# Mutating a nanobody against YhbY

The target was the bacterial ribosome assembly RNA-binding protein YhbY.

Target sequence: MITTKQRSQLKALANTLKPTVIIGKGDLTDNIINEIEVGLYNHEIVKVSALKSCESSARDMCDDVCRVLGCDPVIVVGNRFVVYKPTDKKDFEHLL

Starting nanobody, numbered sequentially along its chain: QVQLVESGGGSVQAGGSLRLSCAASGNTIYILLLGWFRQGPGKEREGVASIRIASGSTYYTDSVKGRFTISQDNAKNTIYLQMNSLKPEDTAMYFCAGRTGLSSKWLDPENWQYWGRGTQVTVSS

In silico complex, binder last:
Amino acid sequence: MITTKQRSQLKALANTLKPTVIIGKGDLTDNIINEIEVGLYNHEIVKVSALKSCESSARDMCDDVCRVLGCDPVIVVGNRFVVYKPTDKKDFEHLL
Amino acid sequence: QVQLVESGGGSVQAGGSLRLSCAASGNTIYILLLGWFRQGPGKEREGVASIRIASGSTYYTDSVKGRFTISQDNAKNTIYLQMNSLKPEDTAMYFCAGRTGLSSKWLDPENWQYWGRGTQVTVSS
């Protein structure tokens, strides 16, 4: 679990990110969870945006994702959330 | 392999109460929702209540709102259904179910992957 200082560092980065995973009327499908997992492996941080057609809240989905993937919540604002997980990817320059 | 085992069914007079339990075991980390479904005589299986394991958010079908309460004990990997003010129309086989993905049709049995064998609830007038 990341520290308060680490979360603050990640929040600053998250504010500049564009969403790379979009969730629509399908809600949090297995494919969406896999997209987030791949994003965490490749970049350590993923911003997710839910369209109006998505019934689940960003908070609920962030909680689901963090439970399933073992990642940390960075921020949840409006229809978006950001998660973080250190990667095992070789030669990766870690964010923290 | 996920296993779901229901208990607590039985017979009760109208106005009475019952509490169902469902113990989940196996590789449950990928289950996003646990819930209760029921199938009455000559009827299709219908969703009754569900709970998001991570957040605790709950959903109920209209006919049971205010009478039934779903809850969870994550330390025991168990969900419960407290059924109060029971009516004869609540008579059904009650099934525990688990779901790995979500969709806007979260009360539709087709979207649920794991099922228990069911426990009978009979409400007499």

Nothing was measured: every structure and outcome here was computed.

## I29S + G101R

Against the starting design, our first incumbent, I29S + G101R lost on predicted affinity. The binder's Ile29, in CDR1, had rested against target Arg67 and hydrogen-bonded to it through the backbone, while Gly101, in CDR3, only grazed target Leu28 and Asp30. The candidate had no reliable pose, so lost packing and added bulk both remained possible causes.

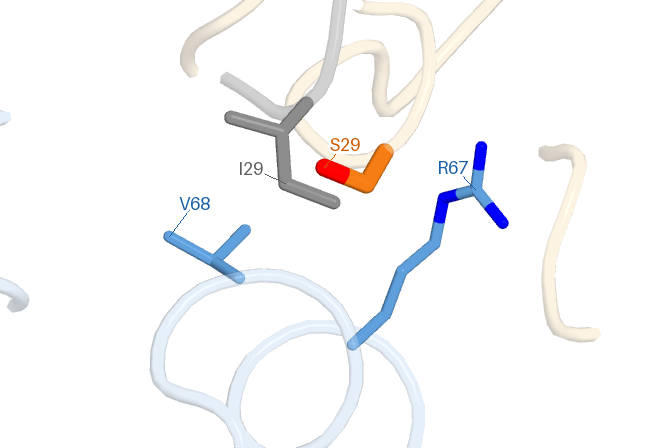
I29S beside target Arg67 and Val68, with the old side chain gray, the new one orange and target residues blue. These views use one predicted model apiece and draw its polar contacts as dashes; some don't hold up in repeat predictions, and the text doesn't count them.

## S57N + Y59H

With S57N + Y59H, modelled binding weakened. In the binder's CDR2, Ser57 had hydrogen-bonded to target Asp60, which Tyr59 only brushed. Asparagine can donate a hydrogen bond too, but the pose became uncertain, leaving the loss unexplained.

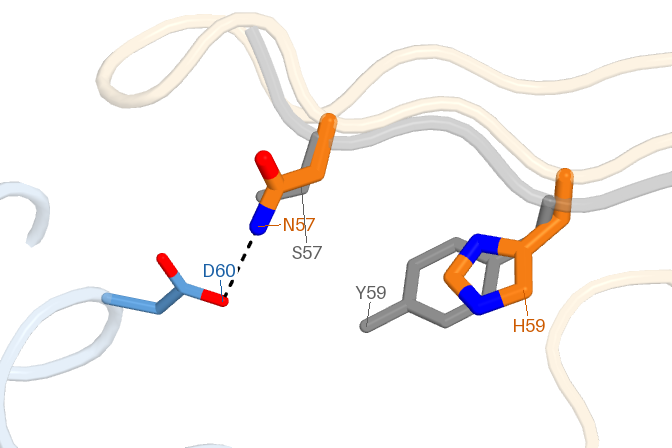
S57N and Y59H near target Asp60.

## S55D + S104G

After S55D + S104G, the binder showed a predicted loss in affinity and no dependable pose. Its Ser55 had hydrogen-bonded to target Asp60, and its Ser104 had leaned on target Glu55. Placing one carboxylate beside another plausibly caused repulsion, though this pair could not establish that.

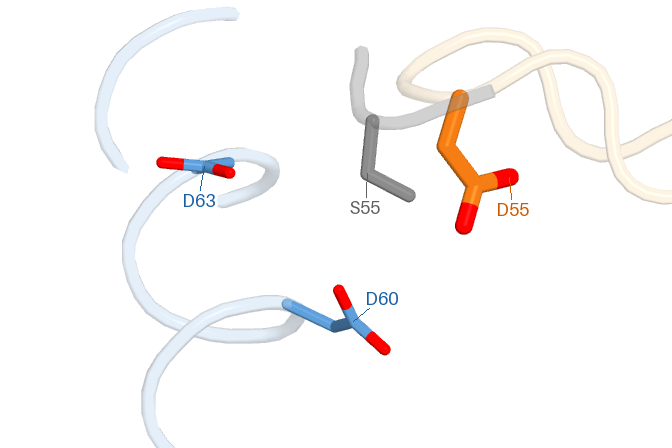
S55D beside target Asp60 and Asp63.

## T28Y + I31P + S103R

T28Y + I31P + S103R was predicted to be a worse binder than the incumbent. The binder's Thr28 and Ile31 had made backbone hydrogen bonds to target Arg67, while Ser103 skimmed target Lys25 and Gly26. Proline might have distorted CDR1, or arginine repelled the lysine; without a trustworthy pose, we could not tell.

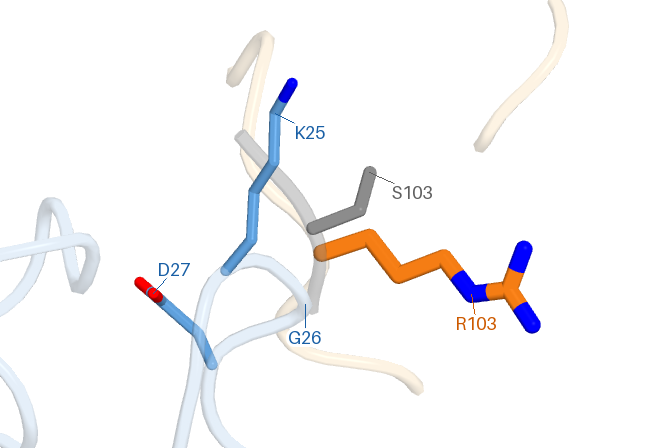
S103R near target Lys25, Gly26 and Asp27.

## R52F

Making R52F would probably have compromised binding, according to the prediction. The binder's Arg52, in CDR2, had formed salt bridges with Asp60 and Asp64 on a target helix and hydrogen-bonded to target Ser56. Phenylalanine can do neither, and no convincing pose emerged. This lone mutation suggested that the acidic patch needed a charged partner.

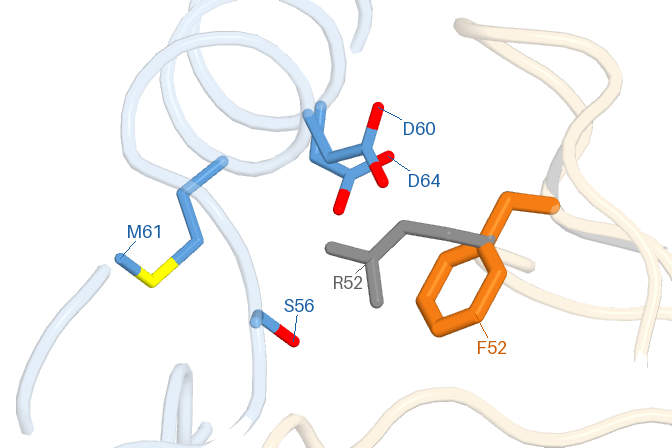
R52F, laid onto the incumbent's pose, near target Ser56, Asp60, Met61 and Asp64.

## Y30V + I53L

Against the incumbent, Y30V + I53L lost on computed affinity. The binder's Tyr30 had lain against target Val68, and its Ile53 against target Arg67. Both replacements were hydrophobic, yet the pose became unreliable, hinting that reach or shape mattered at one site or both.

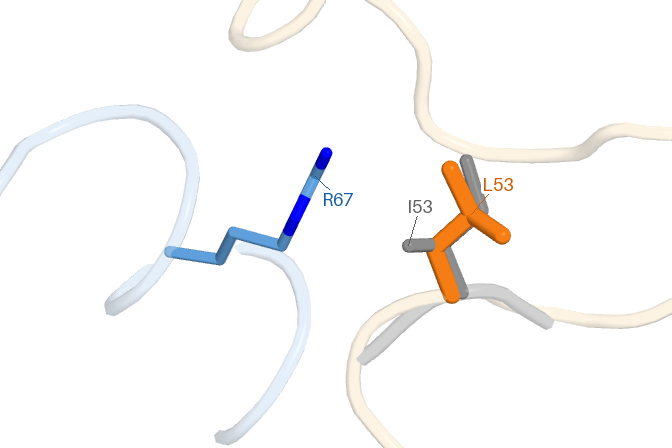
I53L beside target Arg67.

## S57R + W106R

With S57R + W106R, predicted binding improved greatly. At binder position 57, a hydrogen bond to target Asp60 became a salt bridge. In CDR3, Trp106 had hydrogen-bonded to target Glu55; Arg106 instead paired with target Asp27 and hydrogen-bonded to target Ser56.

Elsewhere, the binder's Ser55 let go of target Asp60, its Leu32 met target Val68, and its Thr100 and Gly101 hydrogen-bonded to target Asp30. Long, positive side chains apparently suited this acidic surface, though the credit could not be divided. This candidate became the incumbent.

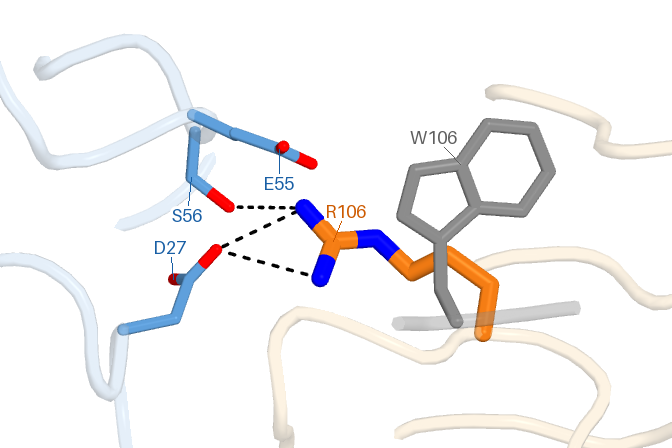
W106R among target Asp27, Glu55 and Ser56.

## G101L + L102V

After G101L + L102V, modelled affinity fell sharply, and the pose was no longer dependable. The binder's Gly101 backbone had bonded to target Asp30. Its Leu102 had nestled against target Asp27 and Leu28, with a backbone-to-backbone hydrogen bond to the latter. Added bulk or valine's shorter, branched shape may have disturbed this close meeting of loops.

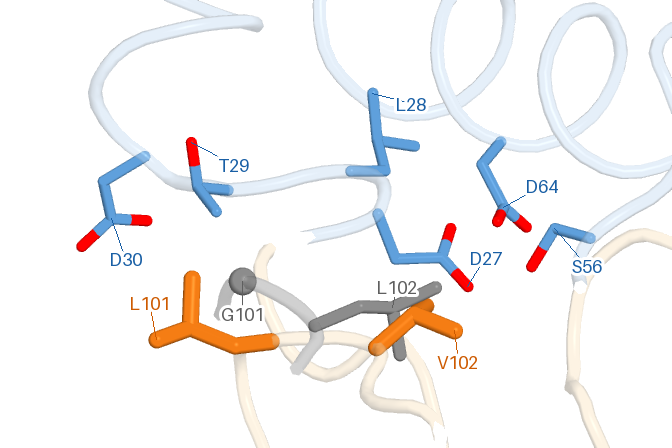
G101L and L102V near target Asp27, Leu28, Thr29 and Asp30.

## T28S + A54Q + R106K

T28S + A54Q + R106K was a worse binder than the incumbent in the prediction. The binder's Ser28 lost threonine's backbone bond to target Arg67, while Gln54 lay against target Asp63 and Arg67 as alanine had. Lys106 kept the salt bridge to target Asp27 and added one to Glu55, but dropped the bond to Ser56. The lost hydrogen bonds may have outweighed the added charge pairing.

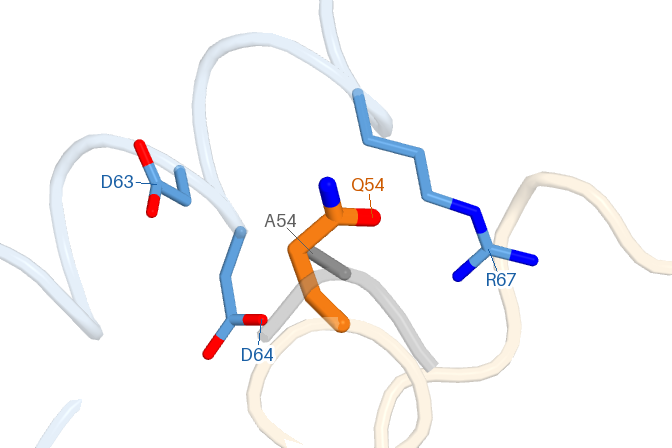
A54Q beside target Asp63, Asp64 and Arg67.

## Y30R + W112Y

Making Y30R + W112Y was expected to improve binding. The binder's Tyr30 had by now been only grazing target Val68; Arg30 settled against it and hydrogen-bonded to target Asn34, although binder Leu32 lost its Val68 contact. Neither residue at binder position 112 touched the target steadily. Arginine's long stem and polar tip offered the likelier explanation, and both mutations were carried forward.

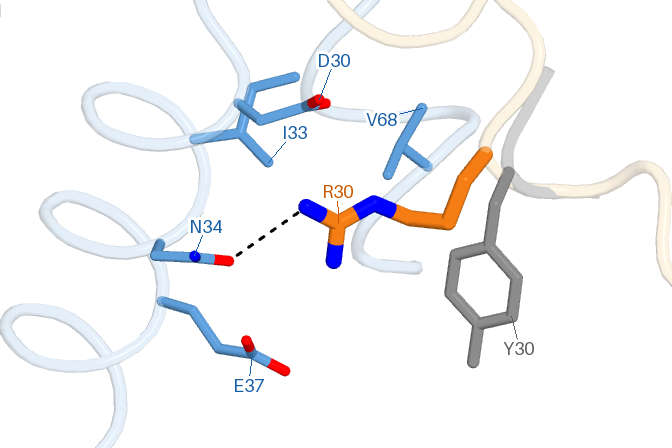
Y30R near target Asp30, Ile33, Asn34, Glu37 and Val68.

## R30S + L102F

Against the new incumbent, R30S + L102F lost heavily on predicted affinity and gave no reliable pose. Serine was probably too short to replace the binder's Arg30 at target Asn34 and Val68. Phenylalanine may also have fitted poorly where binder Leu102 had met target Asp27 and Leu28.

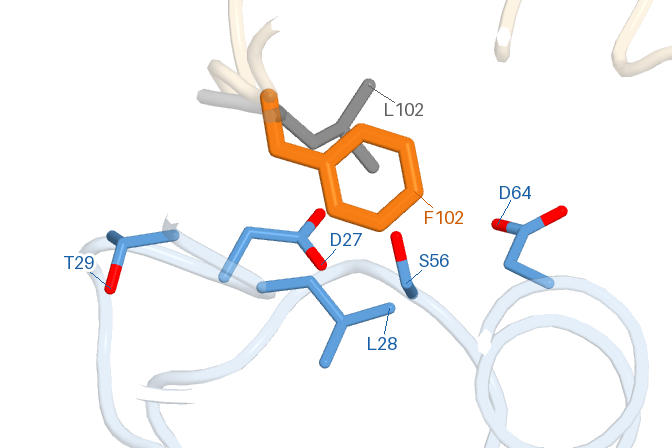
L102F near target Asp27, Leu28, Thr29, Ser56 and Asp64.

## R99M + T100R + N111D

With R99M + T100R + N111D, computed binding improved. In CDR3, Arg100 replaced threonine's hydrogen bond to target Asp30 with packing and a salt bridge. Binder positions 99 and 111 made no lasting target contact before or after.

The binder's Arg30 also gained target Asp30 and Ile33, and its Ile29 gained Val68. Meanwhile, binder Thr28 and Gly101 lost their backbone bonds, and Leu102 its packing against target Leu28. No single mutation could claim the gain, and all three entered the incumbent.

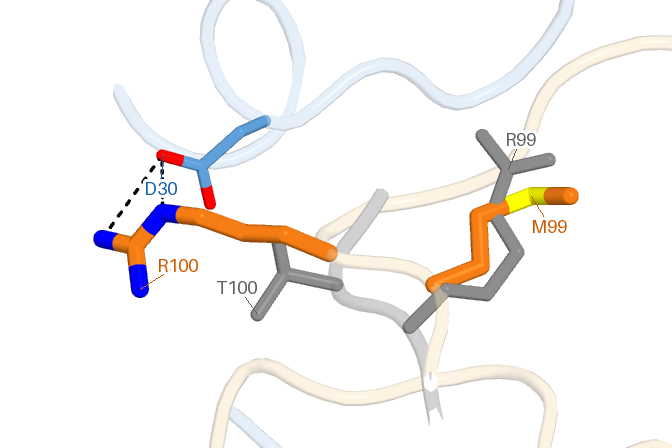
T100R and R99M, shown with target Asp30.

## S55A + G101R + S104A

After S55A + G101R + S104A, predicted affinity dropped. Each binder position had made only glancing contact; now Ala55 rested on target Asp60, Arg101 formed a salt bridge with Asp30, and Ala104 met Glu55. However, binder Leu102 lost its backbone bond to target Leu28, and binder Leu32 left target Ile33. The new contacts may have come at the expense of loop fit.

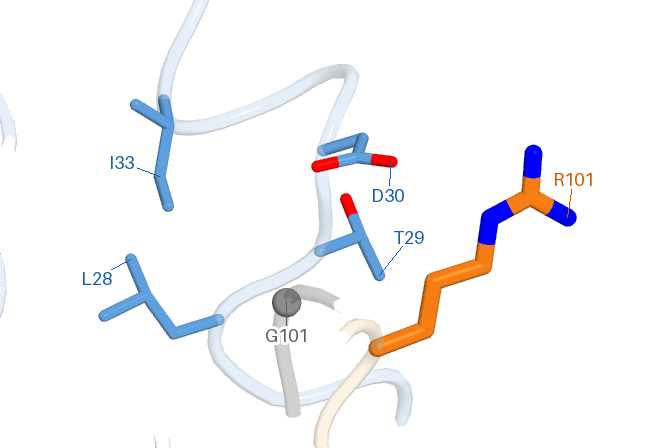
G101R near target Leu28, Thr29, Asp30 and Ile33.

## R30Y + R57S + R106W

R30Y + R57S + R106W was modelled as a far worse binder than the incumbent. These reversions removed the binder's salt bridges from position 30 to target Asp30 and Glu37, from 57 to Asp60, and from 106 to Asp27. Tyr30 still touched target Val68, Ser57 hydrogen-bonded to Asp60, and Trp106 lay against Glu55 and Ser56. Some earlier contacts with target Arg67 and Leu28 returned, but neutral contacts apparently could not replace the charge pairs.

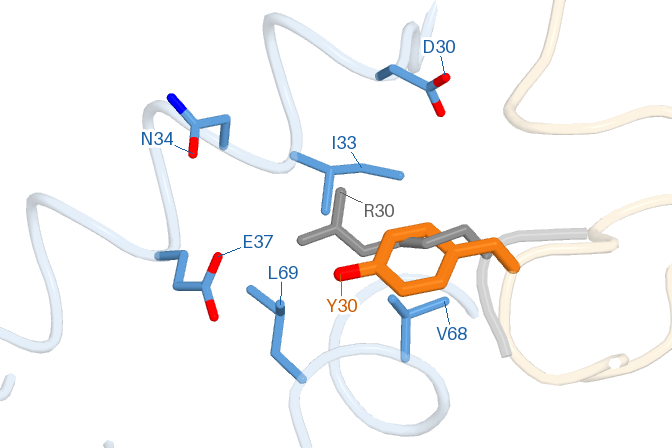
R30Y near target Asp30, Ile33, Asn34, Glu37, Val68 and Leu69.

## I31V + R100T + K105G

Making I31V + R100T + K105G was predicted to leave binding about the same, so the incumbent stayed. The binder's Val31 preserved the backbone bond to target Arg67, and position 105 had no steady contact either way. Thr100 gave up the salt bridge to target Asp30, suggesting that this bridge was dispensable, unless the other mutations compensated.

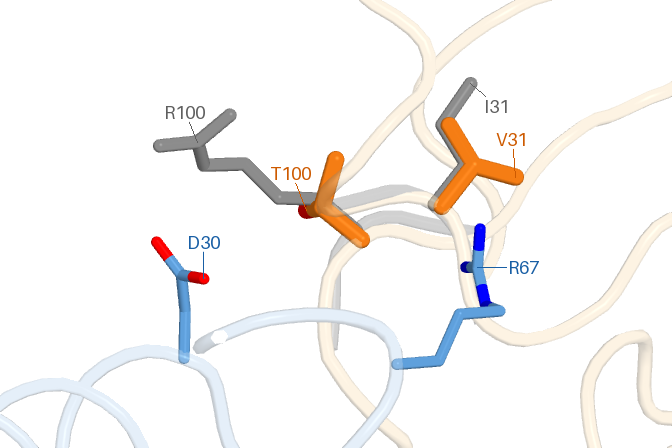
I31V and R100T with target Arg67 and Asp30.

## R30S

Against the incumbent, R30S lost heavily on computed affinity. The binder's Arg30 had paired with target Asp30 and Glu37, hydrogen-bonded to Asn34 and lain across Ile33 and Val68. Serine held none of these, and regained contacts with target Arg67 and Leu28 elsewhere did not compensate. This mutation isolated the importance of position 30, probably a matter of both reach and charge.

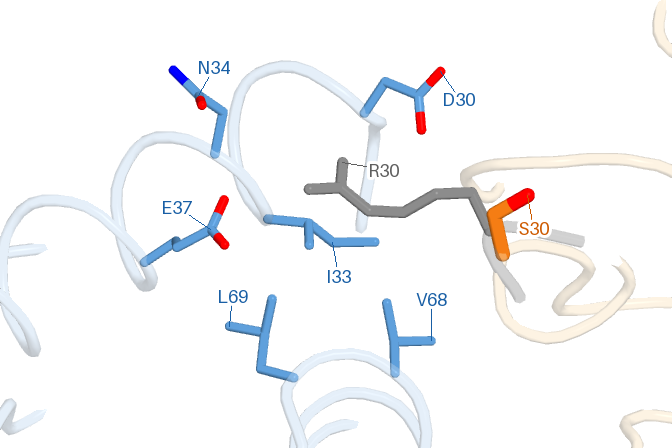
R30S near target Asp30, Ile33, Asn34, Glu37, Val68 and Leu69.

## S104G

With S104G, predicted binding improved, and the candidate became the incumbent. The binder's Ser104 had only brushed target Lys25, Asp27 and Glu55, and glycine made no steady contact, so contacts did not explain the gain. Perhaps glycine let CDR3 settle more comfortably. Its earlier loss alongside S55D could have reflected that partner or the different background.

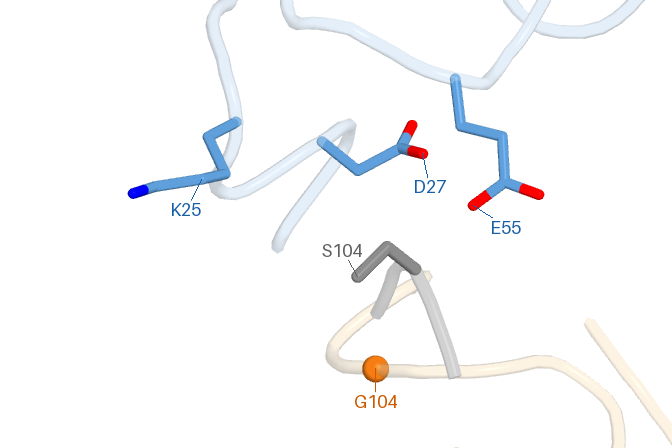
S104G near target Lys25, Asp27 and Glu55.

## What YhbY asked of a binder

The best design carried Y30R + S57R + R99M + T100R + S104G + W106R + N111D + W112Y. It had a confidently modelled interface and was predicted to bind far better than the start.

Final sequence: QVQLVESGGGSVQAGGSLRLSCAASGNTIRILLLGWFRQGPGKEREGVASIRIASGRTYYTDSVKGRFTISQDNAKNTIYLQMNSLKPEDTAMYFCAGMRGLSGKRLDPEDYQYWGRGTQVTVSS

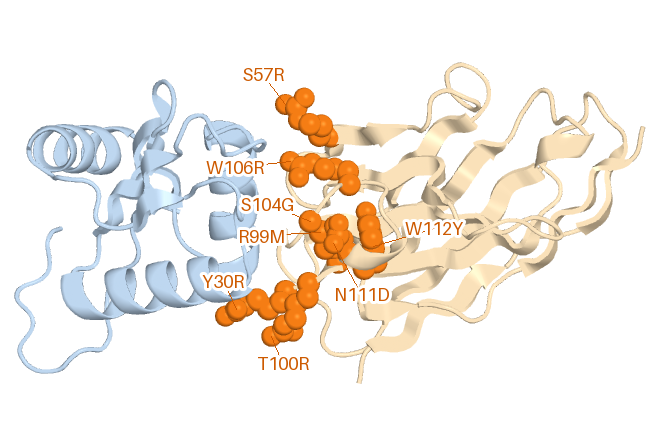
The final complex, with the target pale blue, the binder pale orange and side chains that differ from the start as orange spheres.

The predictions favored long, positive side chains facing the target's acidic residues. Single mutations supported binder Arg30, facing target Asp30, Asn34 and Glu37, and binder Arg52, facing target Ser56 and Asp64. Binder Arg57 at target Asp60 and Arg106 at target Asp27 and Glu55 were supported jointly, while Arg100 appeared more optional.

Around those charges, the favored design kept binder Ile29 and Ile31 backbone-bonded to target Arg67, Ile53 and Ala54 against that same residue, and Leu102 fitted to target Asp27 and Leu28. Glycine was preferred at binder position 104.

The predictions argued against serine at binder position 30 and phenylalanine at 52. More tentatively, since these came in combinations, they discouraged an acid at 55, proline at 31, bulk at 101 and reshaping Leu102. Added positive charge seemed to help only where the loops kept their fit.